Biochemist: The target is a cyanobacterial MpsC domain-containing protein of the Na+-translocating membrane potential-generating system: MINENPTRGQIERTIGQRLQALYRERTGQHPEKVTCQFFDEKLAIVLEQISTPAERFLVNSGRQEVAEMFRAELEEGMKAEIIALIEEIGSTSVVQLLNRTSLETGFSGLIVILKEPPSVRDPESIPKAKRRNGSERSQDEIAE

The starting design is an 85-residue minibinder: GITIIIDVEVEAKDSDAAVVNKAFAKVVEKKKGYSDDEELTYTFRLKNKKGNVVSFTISEKELVNVFEGFVRMMGKYVEEIKALD

Predicted structure:
């Protein structure tokens, strides 16, 4: 096996797989889907169908605020581990992790701010958030 | 009131929250057999692979109203059953 840095897509997939395992281990139920995408020095993560049976029971019992407290405790307990796996796989430090979870839709979103872009062999594939100016990426005029 | 037995298999790798959610998957399923106006009590029986059992009982009203305390209580019993493994 040749030892090379992974591609952006490979680390996105690896992070998603590790998050699936972490959520299963910590909550007993893994998300149905985890989508990860790097852009610049940031990582966006969307998790789908994250509600647990206990949270659904509480919501159905009219105790959504209690379910939200339970979710907040779960997420706080996993925060350090989520940061550690991202730092390991991306070979860069996490500056900040932002998250919001909606029990009604079963979606959870994370935005991770990194100290620098991840260590990948295809860095040009990392999307950039900058808007195109009137100056050019093209030199010769772009016709349209 | 009616008492419902909830059997939960606890593995060494399970976190406390994982055990809580295994338990509630069964609570939700068994509760379907009862009307909303029945007063329910749950006896949770935590079991390990060696056949040891630790159990506790809580009413549905207490479980819903003092849920954070229930989670802490479950954690103590999870630790106990794992120590018997």
């Amino acid at each position: 096996m040749i030892n090379e840095n992974p591609t952006r897509g490979q680390i996105e997939r690896t992070i998603g797989q590790r998050l699936q395992a972490l959520y299963r281990e910590r909550t007993g139920q893994h998300p149905e889907k985890v989508t990860c995408q790097f852009f610049d020095e940031k990582l966006a993560i969307v998790l789908e169908q994250i509600s647990t049976p206990a949270e659904r029971f509480l919501v159905n019992s009219g105790r959504q605020e209690v379910a939200e407290m339970f979710r907040a405790e779960l997420e706080e307990g996993m925060k350090a581990e989520i940061i550690a796996l991202i730092e390991e796989i991306g070979s860069t430090s996490v500056v900040q992790l932002l998250n919001r979870t909606s029990l009604e839709t079963g979606f959870s979103g994370l935005i991770v701010i990194l100290k620098e872009p991840p260590s990948v062999r295809d860095p040009e594939s990392i999307p950039k958030a900058k808007r195109r100016n009137g100056s050019e990426r093209s030199q010769d005029e772009i016709a349209e | 009131g009616i008492t419902i037995i909830i059997d939960v298999e606890v593995e060494a790798k399970d976190s406390d929250a994982a055990v809580v959610n295994k338990a509630f998957a069964k609570v939700v399923e068994k509760k379907k057999g009862y009307s909303d106006d029945e007063e329910l009590t749950y006896t949770f029986r935590l079991k390990n692979k060696k056949g040891n059992v630790v159990s506790f009982t809580i009413s549905e009203k207490e479980l819903v109203n003092v849920f954070e305390g229930f989670v802490r209580m479950m954690g103590k019993y999870v630790e106990e059953i794992k120590a018997l493994d």

Where does it sit?

Structural biologist: On a mostly helical site spanning target Glu25 to Gln29 and parts of Thr52 to Glu73. The structures and outcomes are all predictions, with no affinity measurements behind them. Each step is compared with the baseline, the best design so far.

Biochemist: Binder Phe24, in helix 1, rests against target Pro53, Ala54 and Phe57. What happens to binding with Phe24 to Glu?

Structural biologist: It is predicted to fall sharply, and no reliable pose emerges. A charge probably suits this nonpolar patch poorly.

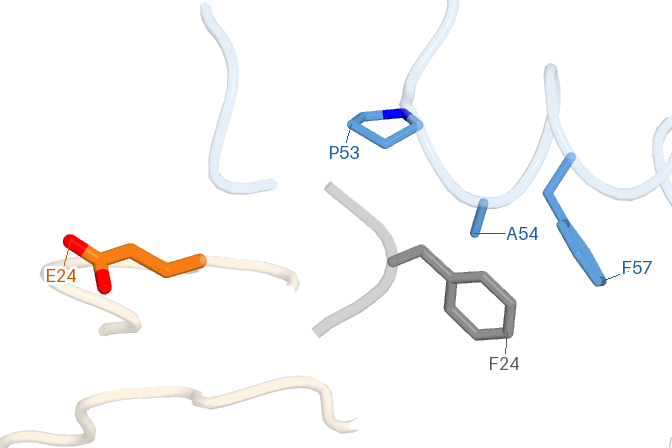
Phe24 to Glu, overlaid on the baseline pose, with the old side chain gray, the new orange, and target Pro53, Ala54 and Phe57 blue. Each close-up shows one of several predicted models, with close polar atoms joined by dashes; the description keeps to bonds found in a majority of the models.

Biochemist: Val28, on the same helix, touches target Phe57. Is the Val28 to Leu variant worse at binding?

Structural biologist: No, it is predicted to be better, and becomes the baseline. Leucine also reaches target Pro53, and that packing likely outweighs losing binder Asn65's hydrogen bond to target Arg63.

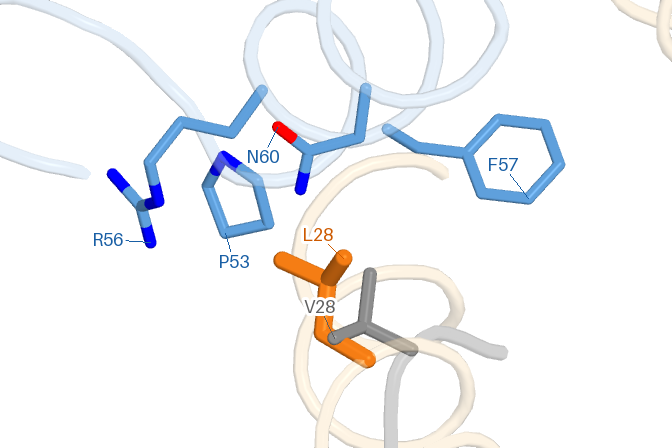
Val28 to Leu, with target Pro53, Arg56, Phe57 and Asn60.

Biochemist: Binder Glu60, in helix 2, lies against target Phe57. Does Glu60 to Asn favor or disfavor the complex?

Structural biologist: It strongly disfavors it in the prediction. The shorter asparagine only grazes Phe57, and hydrogen bonds to target Thr52 and Arg63 disappear elsewhere. Extra packing by binder Leu28 and Phe67 apparently cannot compensate.

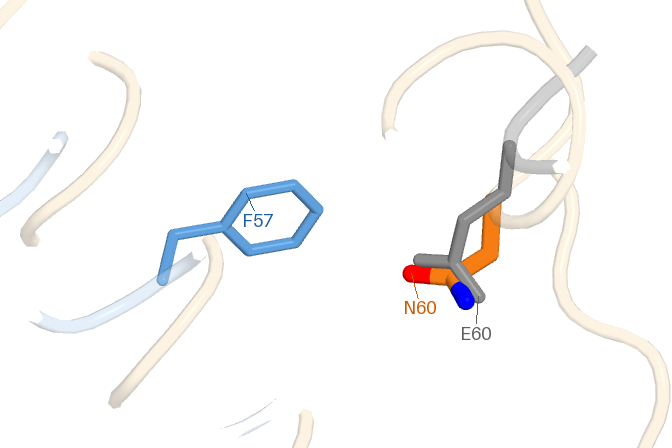
Glu60 to Asn, with target Phe57.

Biochemist: Binder Phe67, in helix 3, meets target Leu58, Val66 and Phe70. Does Phe67 to Ile weaken or strengthen the grip?

Structural biologist: The predicted grip weakens greatly, leaving the placement uncertain. A smaller, branched side chain probably cannot span that patch.

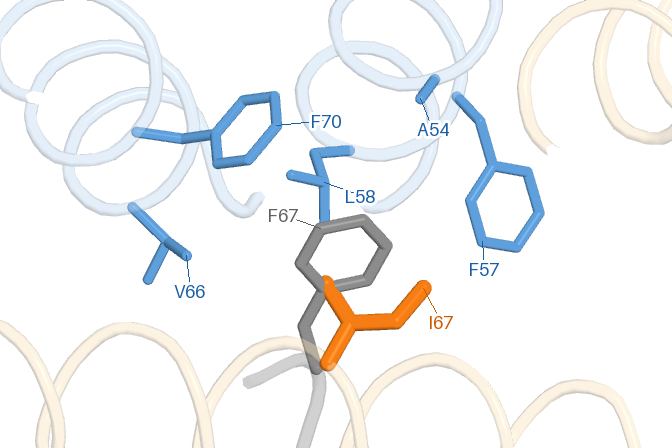
Phe67 to Ile, with target Leu58, Val66 and Phe70.

Biochemist: Binder Leu28 covers target Pro53 and Phe57. What does Leu28 to Ile do to binding?

Structural biologist: Predicted binding stays about level, so leucine remains. Isoleucine touches both residues, and binder Asn65 regains its bond to target Arg63. Either isomer seems large enough.

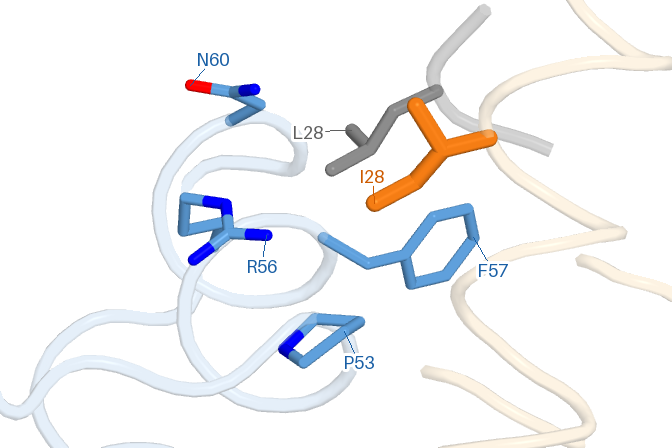
Leu28 to Ile, with target Pro53 and Phe57.

Biochemist: Binder Tyr42, in strand 2, just brushes target Phe57. Does Tyr42 to Ile make a worse binder?

Structural biologist: Yes, far worse by prediction, with no dependable pose. So faint a contact doesn't explain that; perhaps tyrosine supports the binder's own fold.

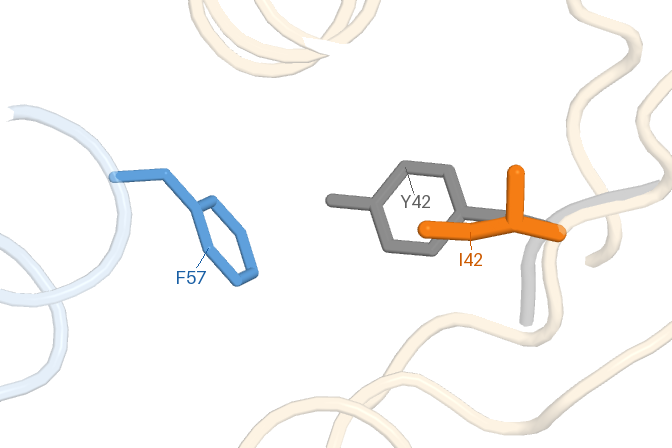
Tyr42 to Ile, with target Phe57.

Biochemist: Back to binder Phe24, against target Pro53, Ala54 and Phe57. Is the complex favored or disfavored by Phe24 to Arg?

Structural biologist: Heavily disfavored in the model, which cannot place the binder reliably. Both charges fare badly, suggesting this patch needs a hydrophobic partner.

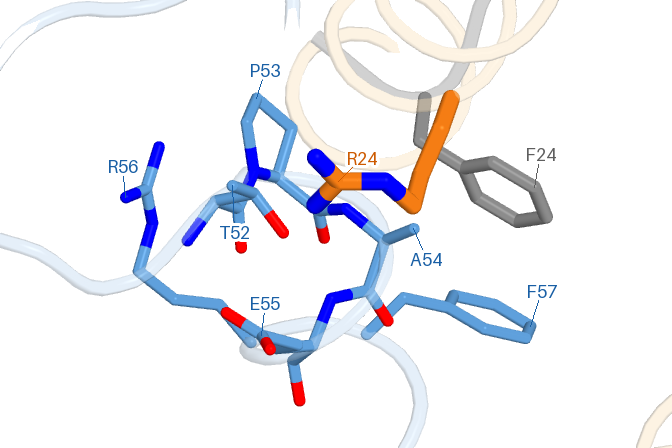
Phe24 to Arg, overlaid on the baseline pose, with target Pro53, Ala54 and Phe57.

Biochemist: Binder Val64, in helix 2, touches target Phe57, Ser61 and Arg63, and its backbone hydrogen-bonds to that arginine. Does Val64 to Lys loosen or tighten the hold?

Structural biologist: It is expected to loosen it. The backbone bond survives, but packing against Arg63 goes, perhaps through repulsion between positive charges. Binder Phe67 picks up target Ala54, apparently too little to compensate.

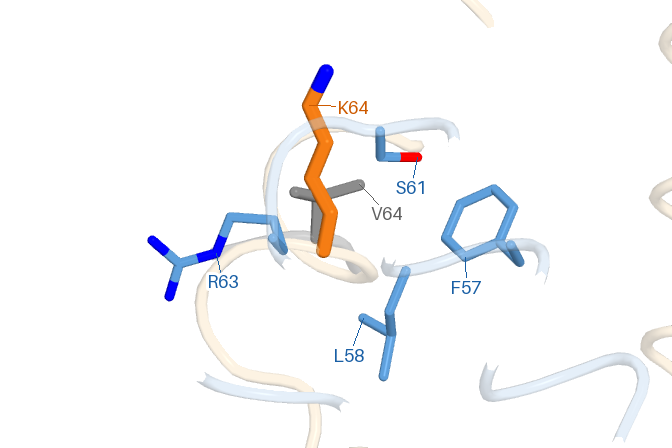
Val64 to Lys, with target Phe57, Ser61 and Arg63.

Biochemist: Binder Ser15, in a loop, hydrogen-bonds to target Glu25's backbone, while binder Glu68, in helix 3, sits near target Glu73. What happens with Ser15 to Glu plus Glu68 to Asp?

Structural biologist: Predicted binding drops steeply. Glu15 finds no lasting contact, Asp68 still faces a like charge, and binder Asn21 loses its bonds to target Thr52 and Ala54. These losses may outweigh contacts gained elsewhere, but neither edit can be blamed alone.

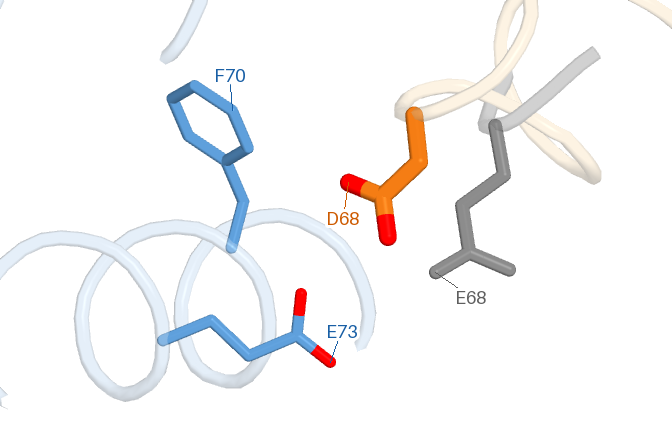
Glu68 to Asp, with target Phe70 and Glu73.

Biochemist: Binder Asn21, in helix 1, hydrogen-bonds to target Thr52 and the backbones of Thr27 and Ala54. Binder Phe67 meets target Leu58, Val66 and Phe70. Is binding worse with Asn21 to Trp plus Phe67 to Met?

Structural biologist: Yes, it is predicted to be much worse, without a trustworthy pose. Tryptophan probably disrupts the polar network, and methionine may pack less well, though their effects aren't separable.

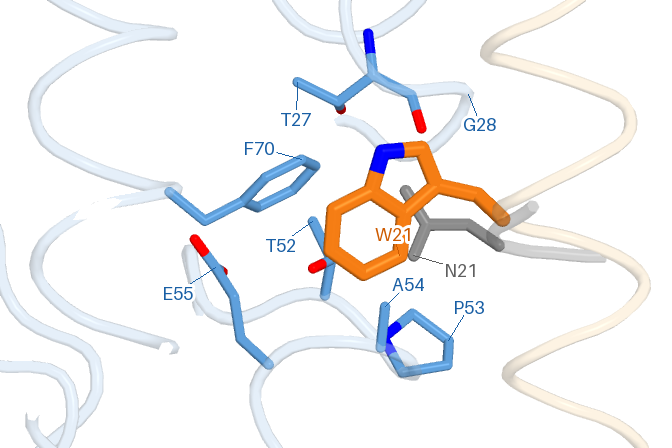
Asn21 to Trp, overlaid on the baseline pose, with target Thr27, Thr52 and Ala54.

Biochemist: Binder Val64 contacts target Phe57, Ser61 and Arg63; binder Arg72, in helix 3, has no consistent target partner. Do Val64 to Lys and Arg72 to Lys together favor the complex?

Structural biologist: They are predicted to disfavor it strongly. Lys64 keeps the backbone bond but packs only against Ser61. The drop exceeds that for Lys64 alone, so Arg72 may matter indirectly.

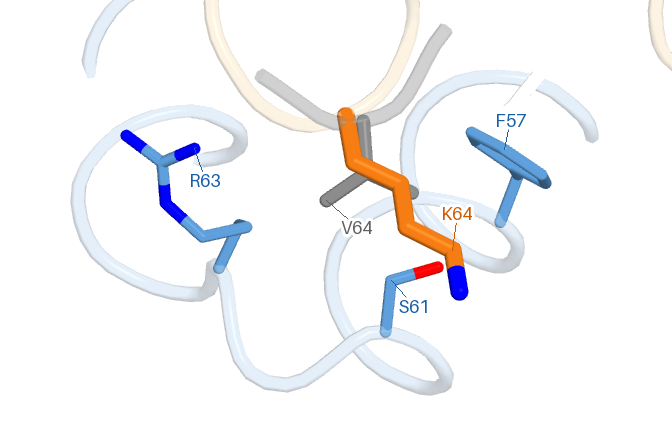
Val64 to Lys, with target Phe57, Ser61 and Arg63.

Biochemist: Does Phe67 to Leu, replacing the ring against target Leu58, Val66 and Phe70, weaken or strengthen the grip?

Structural biologist: It greatly weakens the modelled grip, and no clear pose remains. Together with isoleucine, this suggests that hydrophobicity is insufficient without the ring's size or shape.

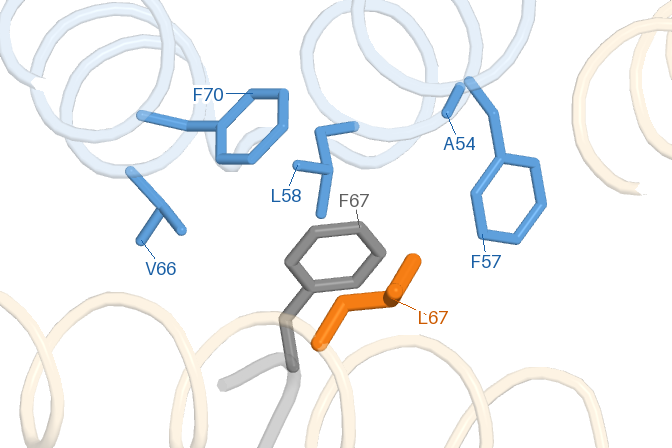
Phe67 to Leu, with target Leu58, Val66 and Phe70.

Biochemist: What happens with Val64 to Met, where valine touches target Phe57, Ser61 and Arg63?

Structural biologist: Computed binding falls a long way. Methionine keeps those contacts and the backbone bond, and binder Ala18 and Val71 even gain contacts, so the interface doesn't explain the result.

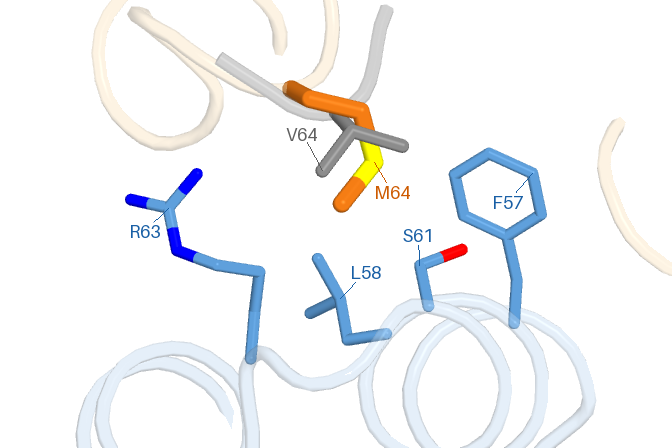
Val64 to Met, with target Phe57, Ser61 and Arg63.

Biochemist: Binder Glu68 lies near the similarly charged target Glu73. Is the Glu68 to Phe variant a worse binder?

Structural biologist: No, it is predicted to be better, and is the new baseline. The ring lies against target Val66, Met69, Phe70 and Glu73, probably replacing repulsion with nonpolar packing.

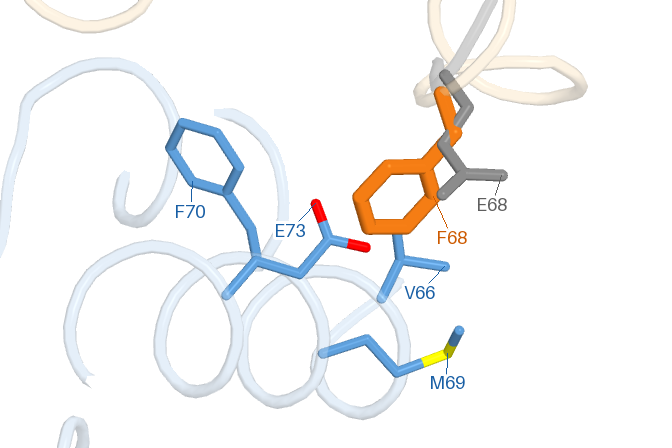
Glu68 to Phe, with target Val66, Met69, Phe70 and Glu73.

Biochemist: Binder Asn21 bonds to target Thr27, Thr52 and Ala54, and touches Pro53. Does Asn21 to Met favor or disfavor the complex?

Structural biologist: The prediction strongly disfavors it and gives no reliable placement. Methionine lacks the amide that donates and accepts hydrogen bonds, a likely cause.

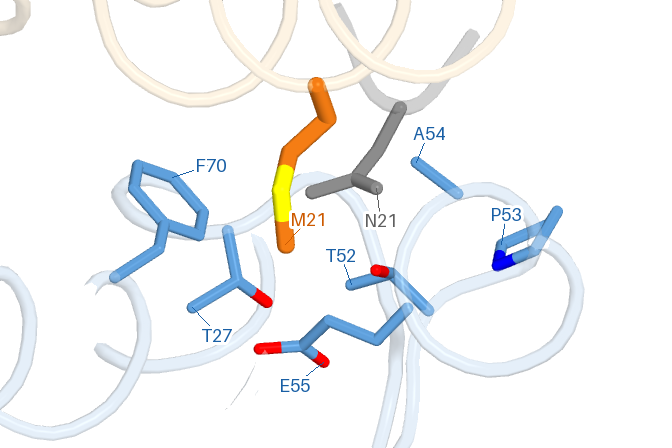
Asn21 to Met, with target Thr27, Thr52, Pro53 and Ala54.

Biochemist: Binder Ser15 now touches target Arg26 and bonds to its backbone. Binder Ala17, in helix 1, skims target Arg26, Thr27 and Leu74. Do Ser15 to Thr and Ala17 to Val weaken or strengthen the hold?

Structural biologist: They strengthen the predicted hold, and both join the baseline. Thr15 keeps serine's contacts, while Val17 and neighboring Ala18 settle against target Thr27. Closer packing may explain it, but the credit belongs to the pair.

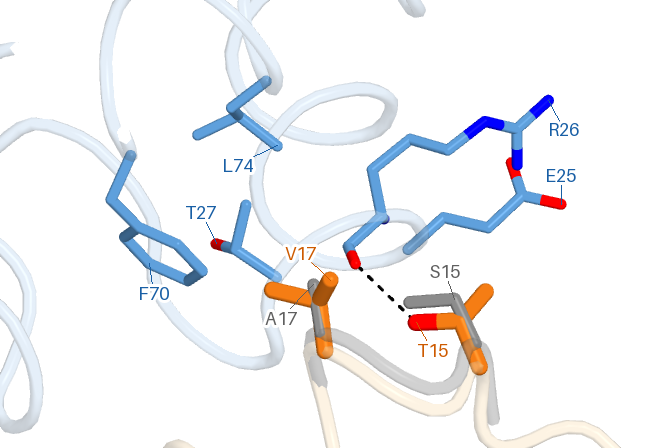
Ser15 to Thr and Ala17 to Val, with target Arg26, Thr27 and Leu74.

Biochemist: Binder Asn21 still bonds to target Thr27, Thr52 and Ala54; binder Asn65, in helix 2, hardly reaches target Arg63. What happens with Asn21 to Arg plus Asn65 to Tyr?

Structural biologist: Binding is expected to fall sharply, and the pose is uncertain. Losing Asn21's network would fit its other replacements, although Tyr65 may contribute.

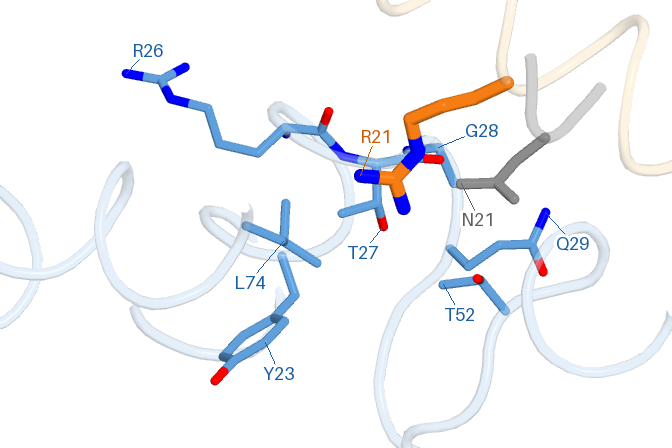
Asn21 to Arg, overlaid on the baseline pose, with target Arg26, Thr27 and Thr52.

Biochemist: Which design ranks highest overall?

Structural biologist: The one carrying Thr15, Val17, Leu28 and Phe68. It ranks far above the start, with a confidently predicted interface: GITIIIDVEVEAKDTDVAVVNKAFAKVLEKKKGYSDDEELTYTFRLKNKKGNVVSFTISEKELVNVFFGFVRMMGKYVEEIKALD

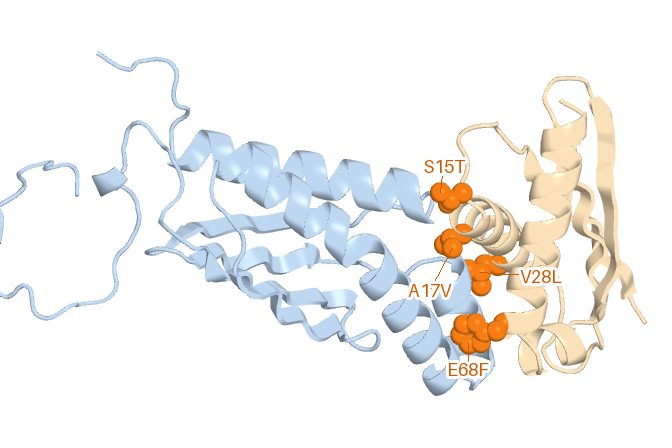
The final complex, with the target pale blue, the binder pale orange and side chains differing from the start as orange spheres.

Biochemist: So what does this target want from a binder?

Structural biologist: The predictions favor hydrophobic cover for two patches. Around target Pro53 and Phe57, that means binder Phe24 and leucine or isoleucine at 28, supported by Glu60 and a compact Val64. Around target Val66 and Phe70, it means phenylalanine rings at binder positions 67 and 68.

They also favor a small polar anchor, binder Asn21, bridging target Thr27, Thr52 and Ala54, with binder Thr15 and Val17 together beside target Arg26 and Thr27.

In the binder, they argue against charge at 24, larger replacements for Asn21, asparagine at 60, lysine or methionine at 64, aliphatic residues at 67 and an acid at 68. They also favor keeping Tyr42, however little of the target it touches.